# Fitting a nanobody to a Bacillus DUF4046 domain

How does a binder grip a site where greasy isoleucines and prolines lie among charged arginines and exposed backbone? Burying the nonpolar groups must not leave the polar ones without partners. That is the problem posed by this DUF4046 domain-containing protein from Bacillus.

The target: MQIKAITIEEIYQEILDGKRIRFPPNTWKLDKNNEMAKRVTRYLVTNILNWNEEEIKQNWNNALIAKYRLRGVLKHKYENSPYGMINDLYPNRFKEWEFKMTPLNFWTKKKPYNY

The starting nanobody: QVQLVESGGGLVQPGGSLRLSCAASGSDFSDSNYGWYRQAPGKQRELVAHIASNGFTNYADSVKGRFTISRDNAKNTVYLQMNSLKPEDTAVYYCNEGVYEFRRGTVGFVPNEDSWGQGTQVTVSS

Predicted complex (target, then binder):
């Protein structure tokens, strides 16, 4: 009996459940036309989060995508652009300026002291 | 040009355990992916488990929970720990260095027909 082919959504769910650490090697490099990337993005937005458009605009950002274990997708397929990632899934549904920007402190600057 | 040598087979009673080893040479082991296959007499060779270079694993339904695939990059060796063995596990076990295929939202392991070893016999006899 051969191993049944496993869907990318099944792999992703197991990662979220803590049963797996990571996707197969080269998943995103070999992902033609972003098919896999769009499938996991849709799964996150609709099946995990169940967000409407307003919730997406308010909450879709780098930190959330990393929290839900899709940093690799964002980096490898979308040049670290959350807008690029969601726009590929839902073309022309959002304008980039409609998204609430969350400050990033990843470059670790000392905060100025002001009163 | 990968060469694979399986070992660790033998005769065991039902419920017993065996650990198979697959020693690999002629490839960059740490960047390679491996699968264990088995072939019972008169049956087609079937994929039992596979392990990727990054540690991704999957198993046939018939062995989930009983078999564990692992790798030791320092020893260039892949293992198959087989517990709770059943008569239907009787087969020649082969390892293979293969690749992953991504199609229609699915992930599958594809064997390299040039990387089969000689196999190791496992016999589970009541």
């Amino acid at each position: 009996m051969q191993i049944k082919a496993i869907t990318i959504e099944e792999i992703y769910q197991e990662i979220l459940d803590g049963k797996r650490i990571r996707f197969p090697p080269n998943t995103w490099k070999l992902d033609k036309n972003n098919e896999m990337a769009k499938r996991v993005t849709r799964y996150l937005v609709t099946n995990i989060l169940n967000w409407n458009e307003e919730e997406i605009k308010q909450n879709w950002n780098n930190a959330l995508i990393a929290k839900y274990r899709l940093r690799g997708v964002l980096k490898h397929k979308y040049e670290n652009s959350p807008y690029g990632m969601i726009n590929d899934l839902y073309p022309n549904r959002f304008k980039e300026w409609e998204f609430k920007m969350t400050p990033l402190n990843f470059w670790t600057k000392k905060k100025p002291y002001n009163y | 040009q990968v060469q694979l040598v399986e070992s660790g087979g033998g005769l065991v009673q039902p419920g017993g355990s065996l650990r198979l080893s697959c020693a690999a040479s002629g490839s960059d082991f740490s960047d390679s992916n491996y699968g264990w296959y088995r072939q019972a007499p008169g049956k087609q060779r079937e994929l039992v488990a596979h392990i990727a270079s990054n540690g991704f694993t999957n198993y046939a339904d018939s062995v989930k929970g009983r078999f564990t695939i692992s790798r030791d990059n320092a020893k260039n060796t892949v293992y198959l720990q087989m517990n709770s063995l059943k008569p239907e596990d009787t087969a020649v076990y082969y390892c293979n260095e293969g690749v992953y295929e991504f199609r229609r939202g699915t992930v599958g392991f594809v064997p390299n027909e040039d990387s089969w070893g000689q196999g190791t016999q496992v016999t589970v006899s009541s």

Structures and outcomes here are computed, with the effect of each mutation inferred from a predicted complex and never measured. Numbering runs sequentially along each chain. Each design mutates the parent, the best nanobody so far, and replaces it only by improving on it.

## 1. N54D and V107L

Do N54D and V107L leave binding unchanged? No, predicted binding drops sharply. In the parent's CDR2, N54 hydrogen-bonds to target R22 and the F23 backbone. In CDR3, V107 pairs its backbone with target I6 and rests against I11 and P24. The variant cannot be placed reliably, and this design alone cannot separate the mutations.

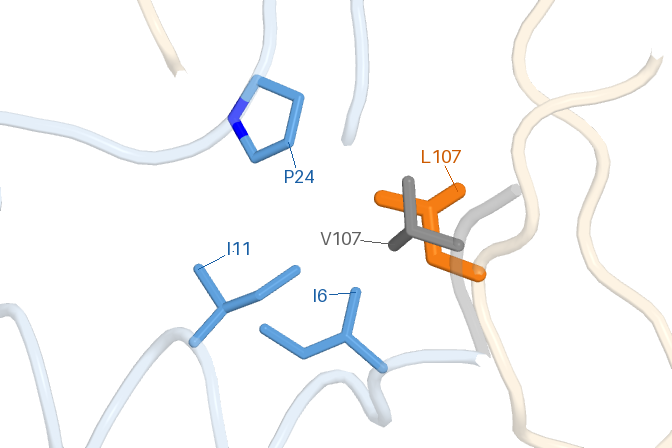
V107L beside target I6, I11 and P24, with the old side chain gray, the new one orange and the target blue. Each close-up shows one of several predicted models, with close polar atoms joined by dashes; the text goes by what most predictions agree on, which may be fewer bonds.

## 2. G105N

Would the G105N variant bind more weakly than the parent, or more strongly? More weakly, the prediction says. The backbone of G105, in CDR3, hydrogen-bonds to target I8 and E35. No dependable pose emerges with asparagine, perhaps because this close approach needs glycine's small size or flexibility.

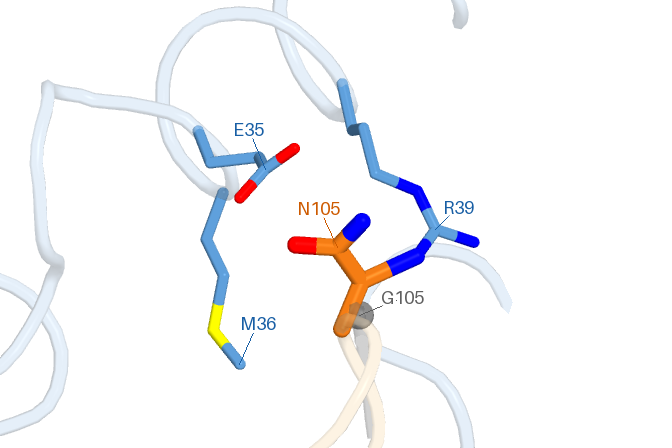
G105N beside target E35, M36 and R39.

## 3. V107L

How does V107L alone change affinity? It raises predicted affinity greatly, giving a new parent. Leucine keeps valine's contacts and also packs against target I6, so its longer reach probably fills this nonpolar patch better. Binder Y100 gains target P24, F102 trades L30 for I8, and D61 reaches K4, although T106 loses I6 and T7.

This implicates N54D in design 1. Aspartate lacks the amide hydrogens that asparagine can donate to the target's F23 backbone.

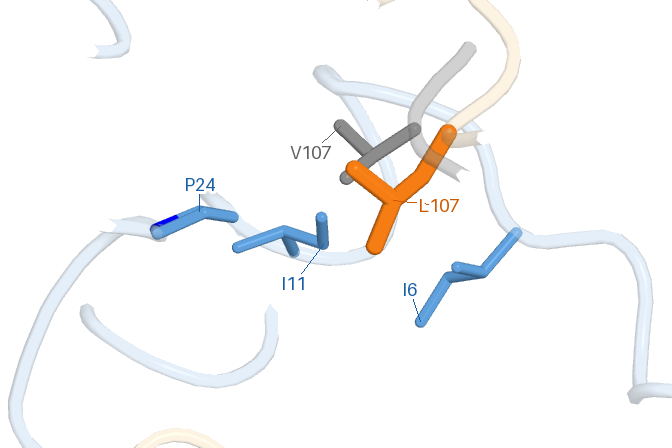
V107L beside target I6, I11 and P24.

## 4. S53P and N58Q

Is there any binding benefit from S53P and N58Q in CDR2? Yes, a predicted benefit, and both carry forward. S53 only grazes target P25, and proline makes no lasting contact. Glutamine, longer than the loosely engaged N58, packs against target I3 and hydrogen-bonds to the K4 backbone. That suggests Q58 helps, though it is not tested alone.

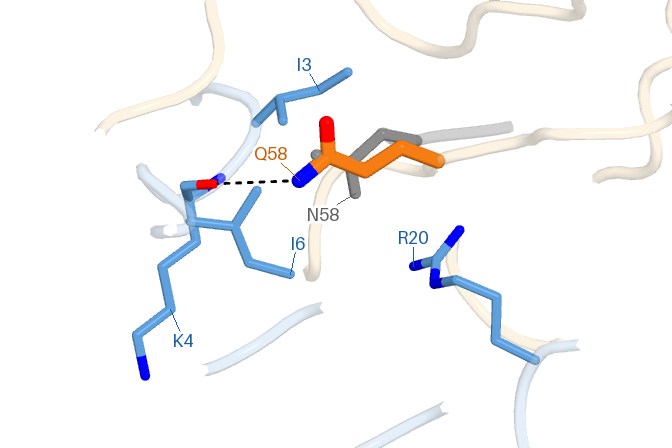
N58Q beside target I3, K4, I6 and R20.

## 5. F56W

Does F56W leave binding unchanged? No, modelled binding falls steeply. F56, in CDR2, nestles among target I11, R20, F23 and P24. Tryptophan is also aromatic, yet yields no trustworthy pose. Its larger double ring may not fit.

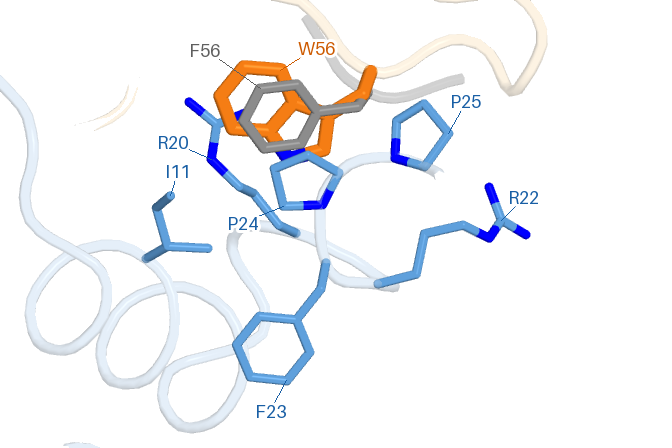
F56W beside target I11, R20, F23 and P24.

## 6. Q58E and G105D

Would Q58E with G105D weaken binding or strengthen it? The prediction is much weaker binding, with no settled pose. Glutamate puts a charge where Q58 meets target I3 and the K4 backbone. Aspartate adds a side chain where G105 bonds to the I8 backbone. Crowding at 105 would agree with design 2, but either mutation could contribute.

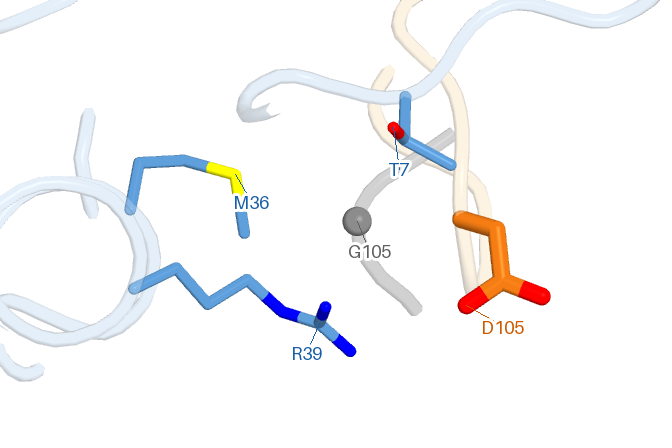
G105D, laid onto the parent's pose, beside target T7, M36 and R39.

## 7. F56G and F102M

How do F56G and F102M change affinity? They lower predicted affinity severely, leaving the pose uncertain. Glycine removes the ring that meets target I11 and F23. Flexible methionine replaces a CDR3 ring lying against I8, I11, P24 and M36. Both plausibly cost nonpolar packing, in unknown shares.

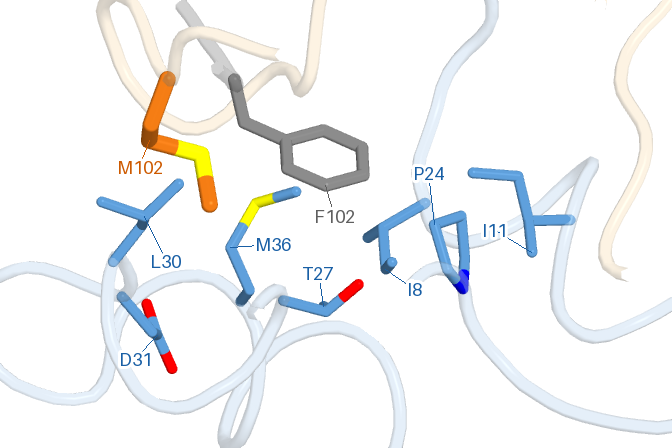
F102M beside target I8, I11, P24, T27 and M36.

## 8. A52G and P53S

Is anything gained from A52G and P53S? Yes, predicted binding improves, and this becomes the parent. A52, in CDR2, packs against target P25, whereas glycine merely brushes it, as does the restored S53. The contacts do not explain the gain, though the loop may benefit from extra freedom.

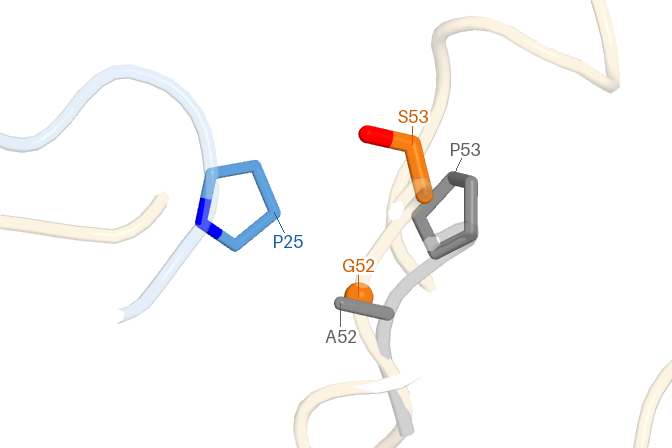
A52G and P53S beside target P25.

## 9. N54F and Y100I

Do N54F and Y100I leave binding unchanged? No, computed binding is far weaker, and no clear pose appears. Phenylalanine cannot reproduce N54's side-chain hydrogen bond to the target's F23 backbone. Isoleucine removes the CDR3 ring that lies on target P24 and P25, and prolines pair well with aromatic faces. Either loss could matter.

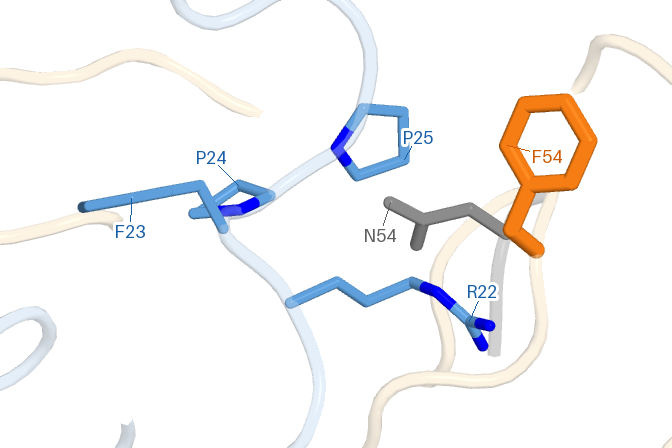
N54F, laid onto the parent's pose, beside target R22, F23, P24 and P25.

## 10. F56E and Y100F

Would the F56E, Y100F variant bind more weakly or more strongly? Far more weakly, by prediction, and its placement is unresolved. Y100F keeps the ring that meets target P24 and P25, dropping only a hydroxyl. F56E brings charge toward nonpolar I11 and F23, making it the likelier cause despite nearby R20, though neither mutation is isolated.

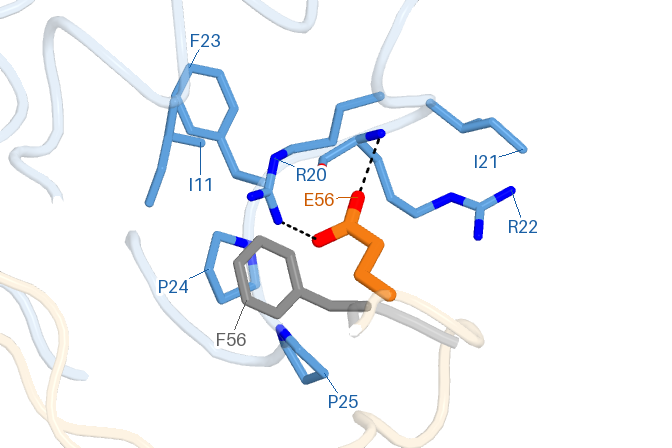
F56E beside target I11, R20, R22, F23 and P24.

## 11. Y100Q and R104N

How do Y100Q and R104N in CDR3 change affinity? They are expected to lower it. Glutamine only skims the target prolines, P24 and P25, that tyrosine packs against. N104 loses the hydrogen bond from R104's backbone to target R39. Both contacts loosen, so the cost may be shared.

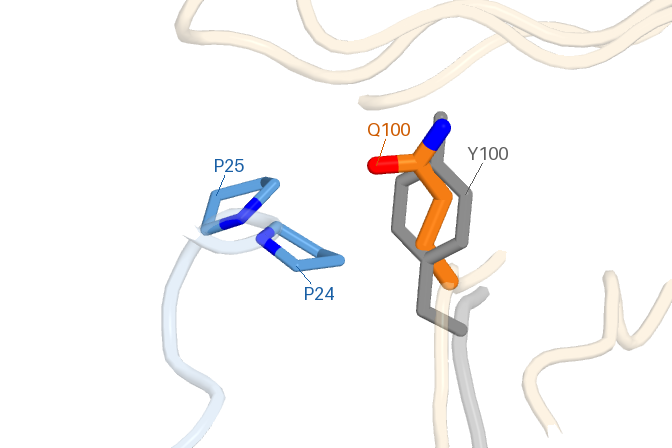
Y100Q beside target P24 and P25.

## 12. T57S

Does T57S bring any binding benefit? Neither benefit nor harm is predicted, so the parent stays. This CDR2 residue hydrogen-bonds to target R20 through its backbone, and serine does the same. Threonine's methyl group appears dispensable.

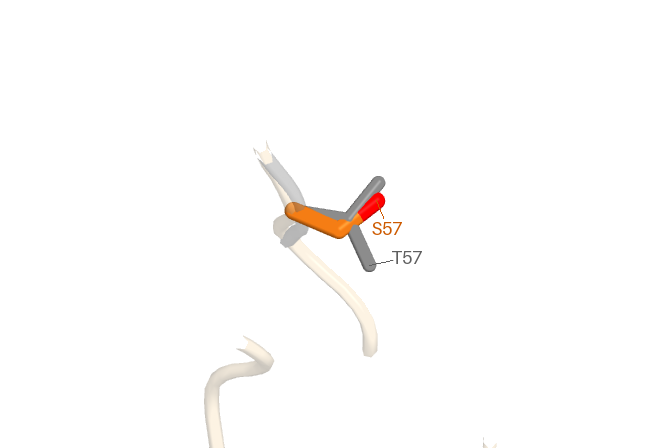
T57S, with no target residue close enough to be drawn.

## 13. S53T and F102L

Do S53T and F102L leave binding unchanged? No, predicted binding drops a long way. Threonine, like serine, hardly reaches target P25. Leucine keeps F102's contacts with target I8, T27 and M36 but loses I11 and P24, and binder Y100 also slips off P24. The missing ring is the likelier explanation, although S53T may contribute.

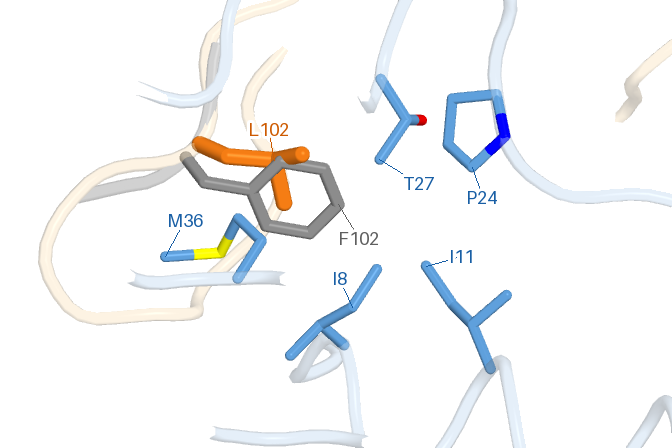
F102L beside target I8, I11, P24, T27 and M36.

## 14. F56T and T106V

Would F56T with T106V make binding weaker or stronger? Weaker, in the model. In CDR3, valine meets target A5 just as T106 does. T56, however, trades phenylalanine's contacts with target I11, R20, F23 and P24 for R22, and binder T57 loses its bond to R20. The contacts point toward position 56.

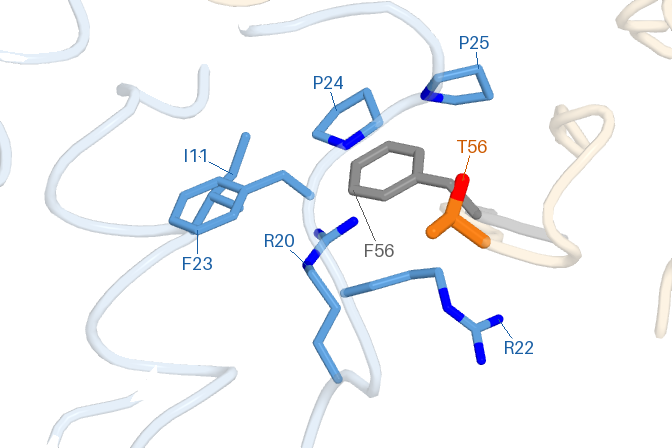
F56T beside target I11, R20, R22, F23 and P24.

## 15. Q58N and L107V

How do Q58N and L107V change affinity? These reversions cut predicted affinity heavily. N58 lets go of target I3, and V107 keeps its backbone bond to I6 but stops packing against it. Binder F102 loses target I8 and I11, and Y100 loses P24, while T106 regains I6 and T7. This largely mirrors design 3, suggesting that leucine helps seat its neighbors.

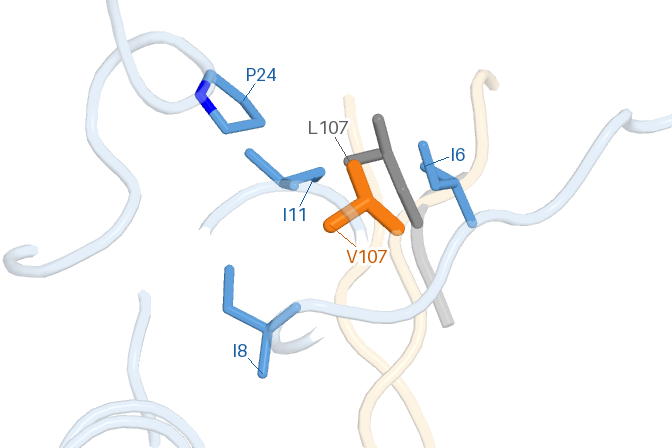
L107V beside target I6, I8, I11 and P24.

## What the target wants

The best is design 8, which differs from the start by A52G, N58Q and V107L. Its interface is confidently modelled and its predicted binding far better.

Its sequence: QVQLVESGGGLVQPGGSLRLSCAASGSDFSDSNYGWYRQAPGKQRELVAHIGSNGFTQYADSVKGRFTISRDNAKNTVYLQMNSLKPEDTAVYYCNEGVYEFRRGTLGFVPNEDSWGQGTQVTVSS

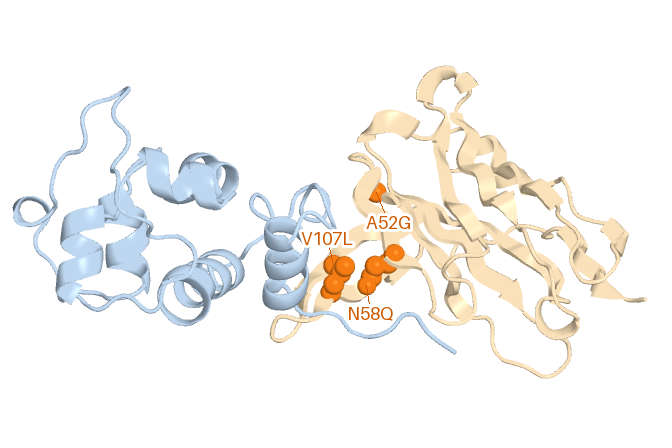
The final complex, with the target pale blue, the binder pale orange and side chains that differ from the start as orange spheres.

The predictions favor close-fitting nonpolar side chains around target I6, I8, I11 and P24: leucine at binder position 107, phenylalanine at 56 and 102, and probably an aromatic ring at 100 against P24 and P25. Backbone hydrogen bonds from binder G105 and L107 to target I8 and I6 accompany this packing.

They also favor asparagine at binder 54 for the target's F23 backbone and, less certainly, glutamine at 58 against I3 and glycine and serine at 52 and 53. Position 57 accepts serine or threonine.

They argue against a side chain at 105, a bulkier ring at 56 and aspartate at 54. Small or charged residues at 56 and nonaromatic ones at 100 or 102 also look costly, although that evidence comes only from paired mutations.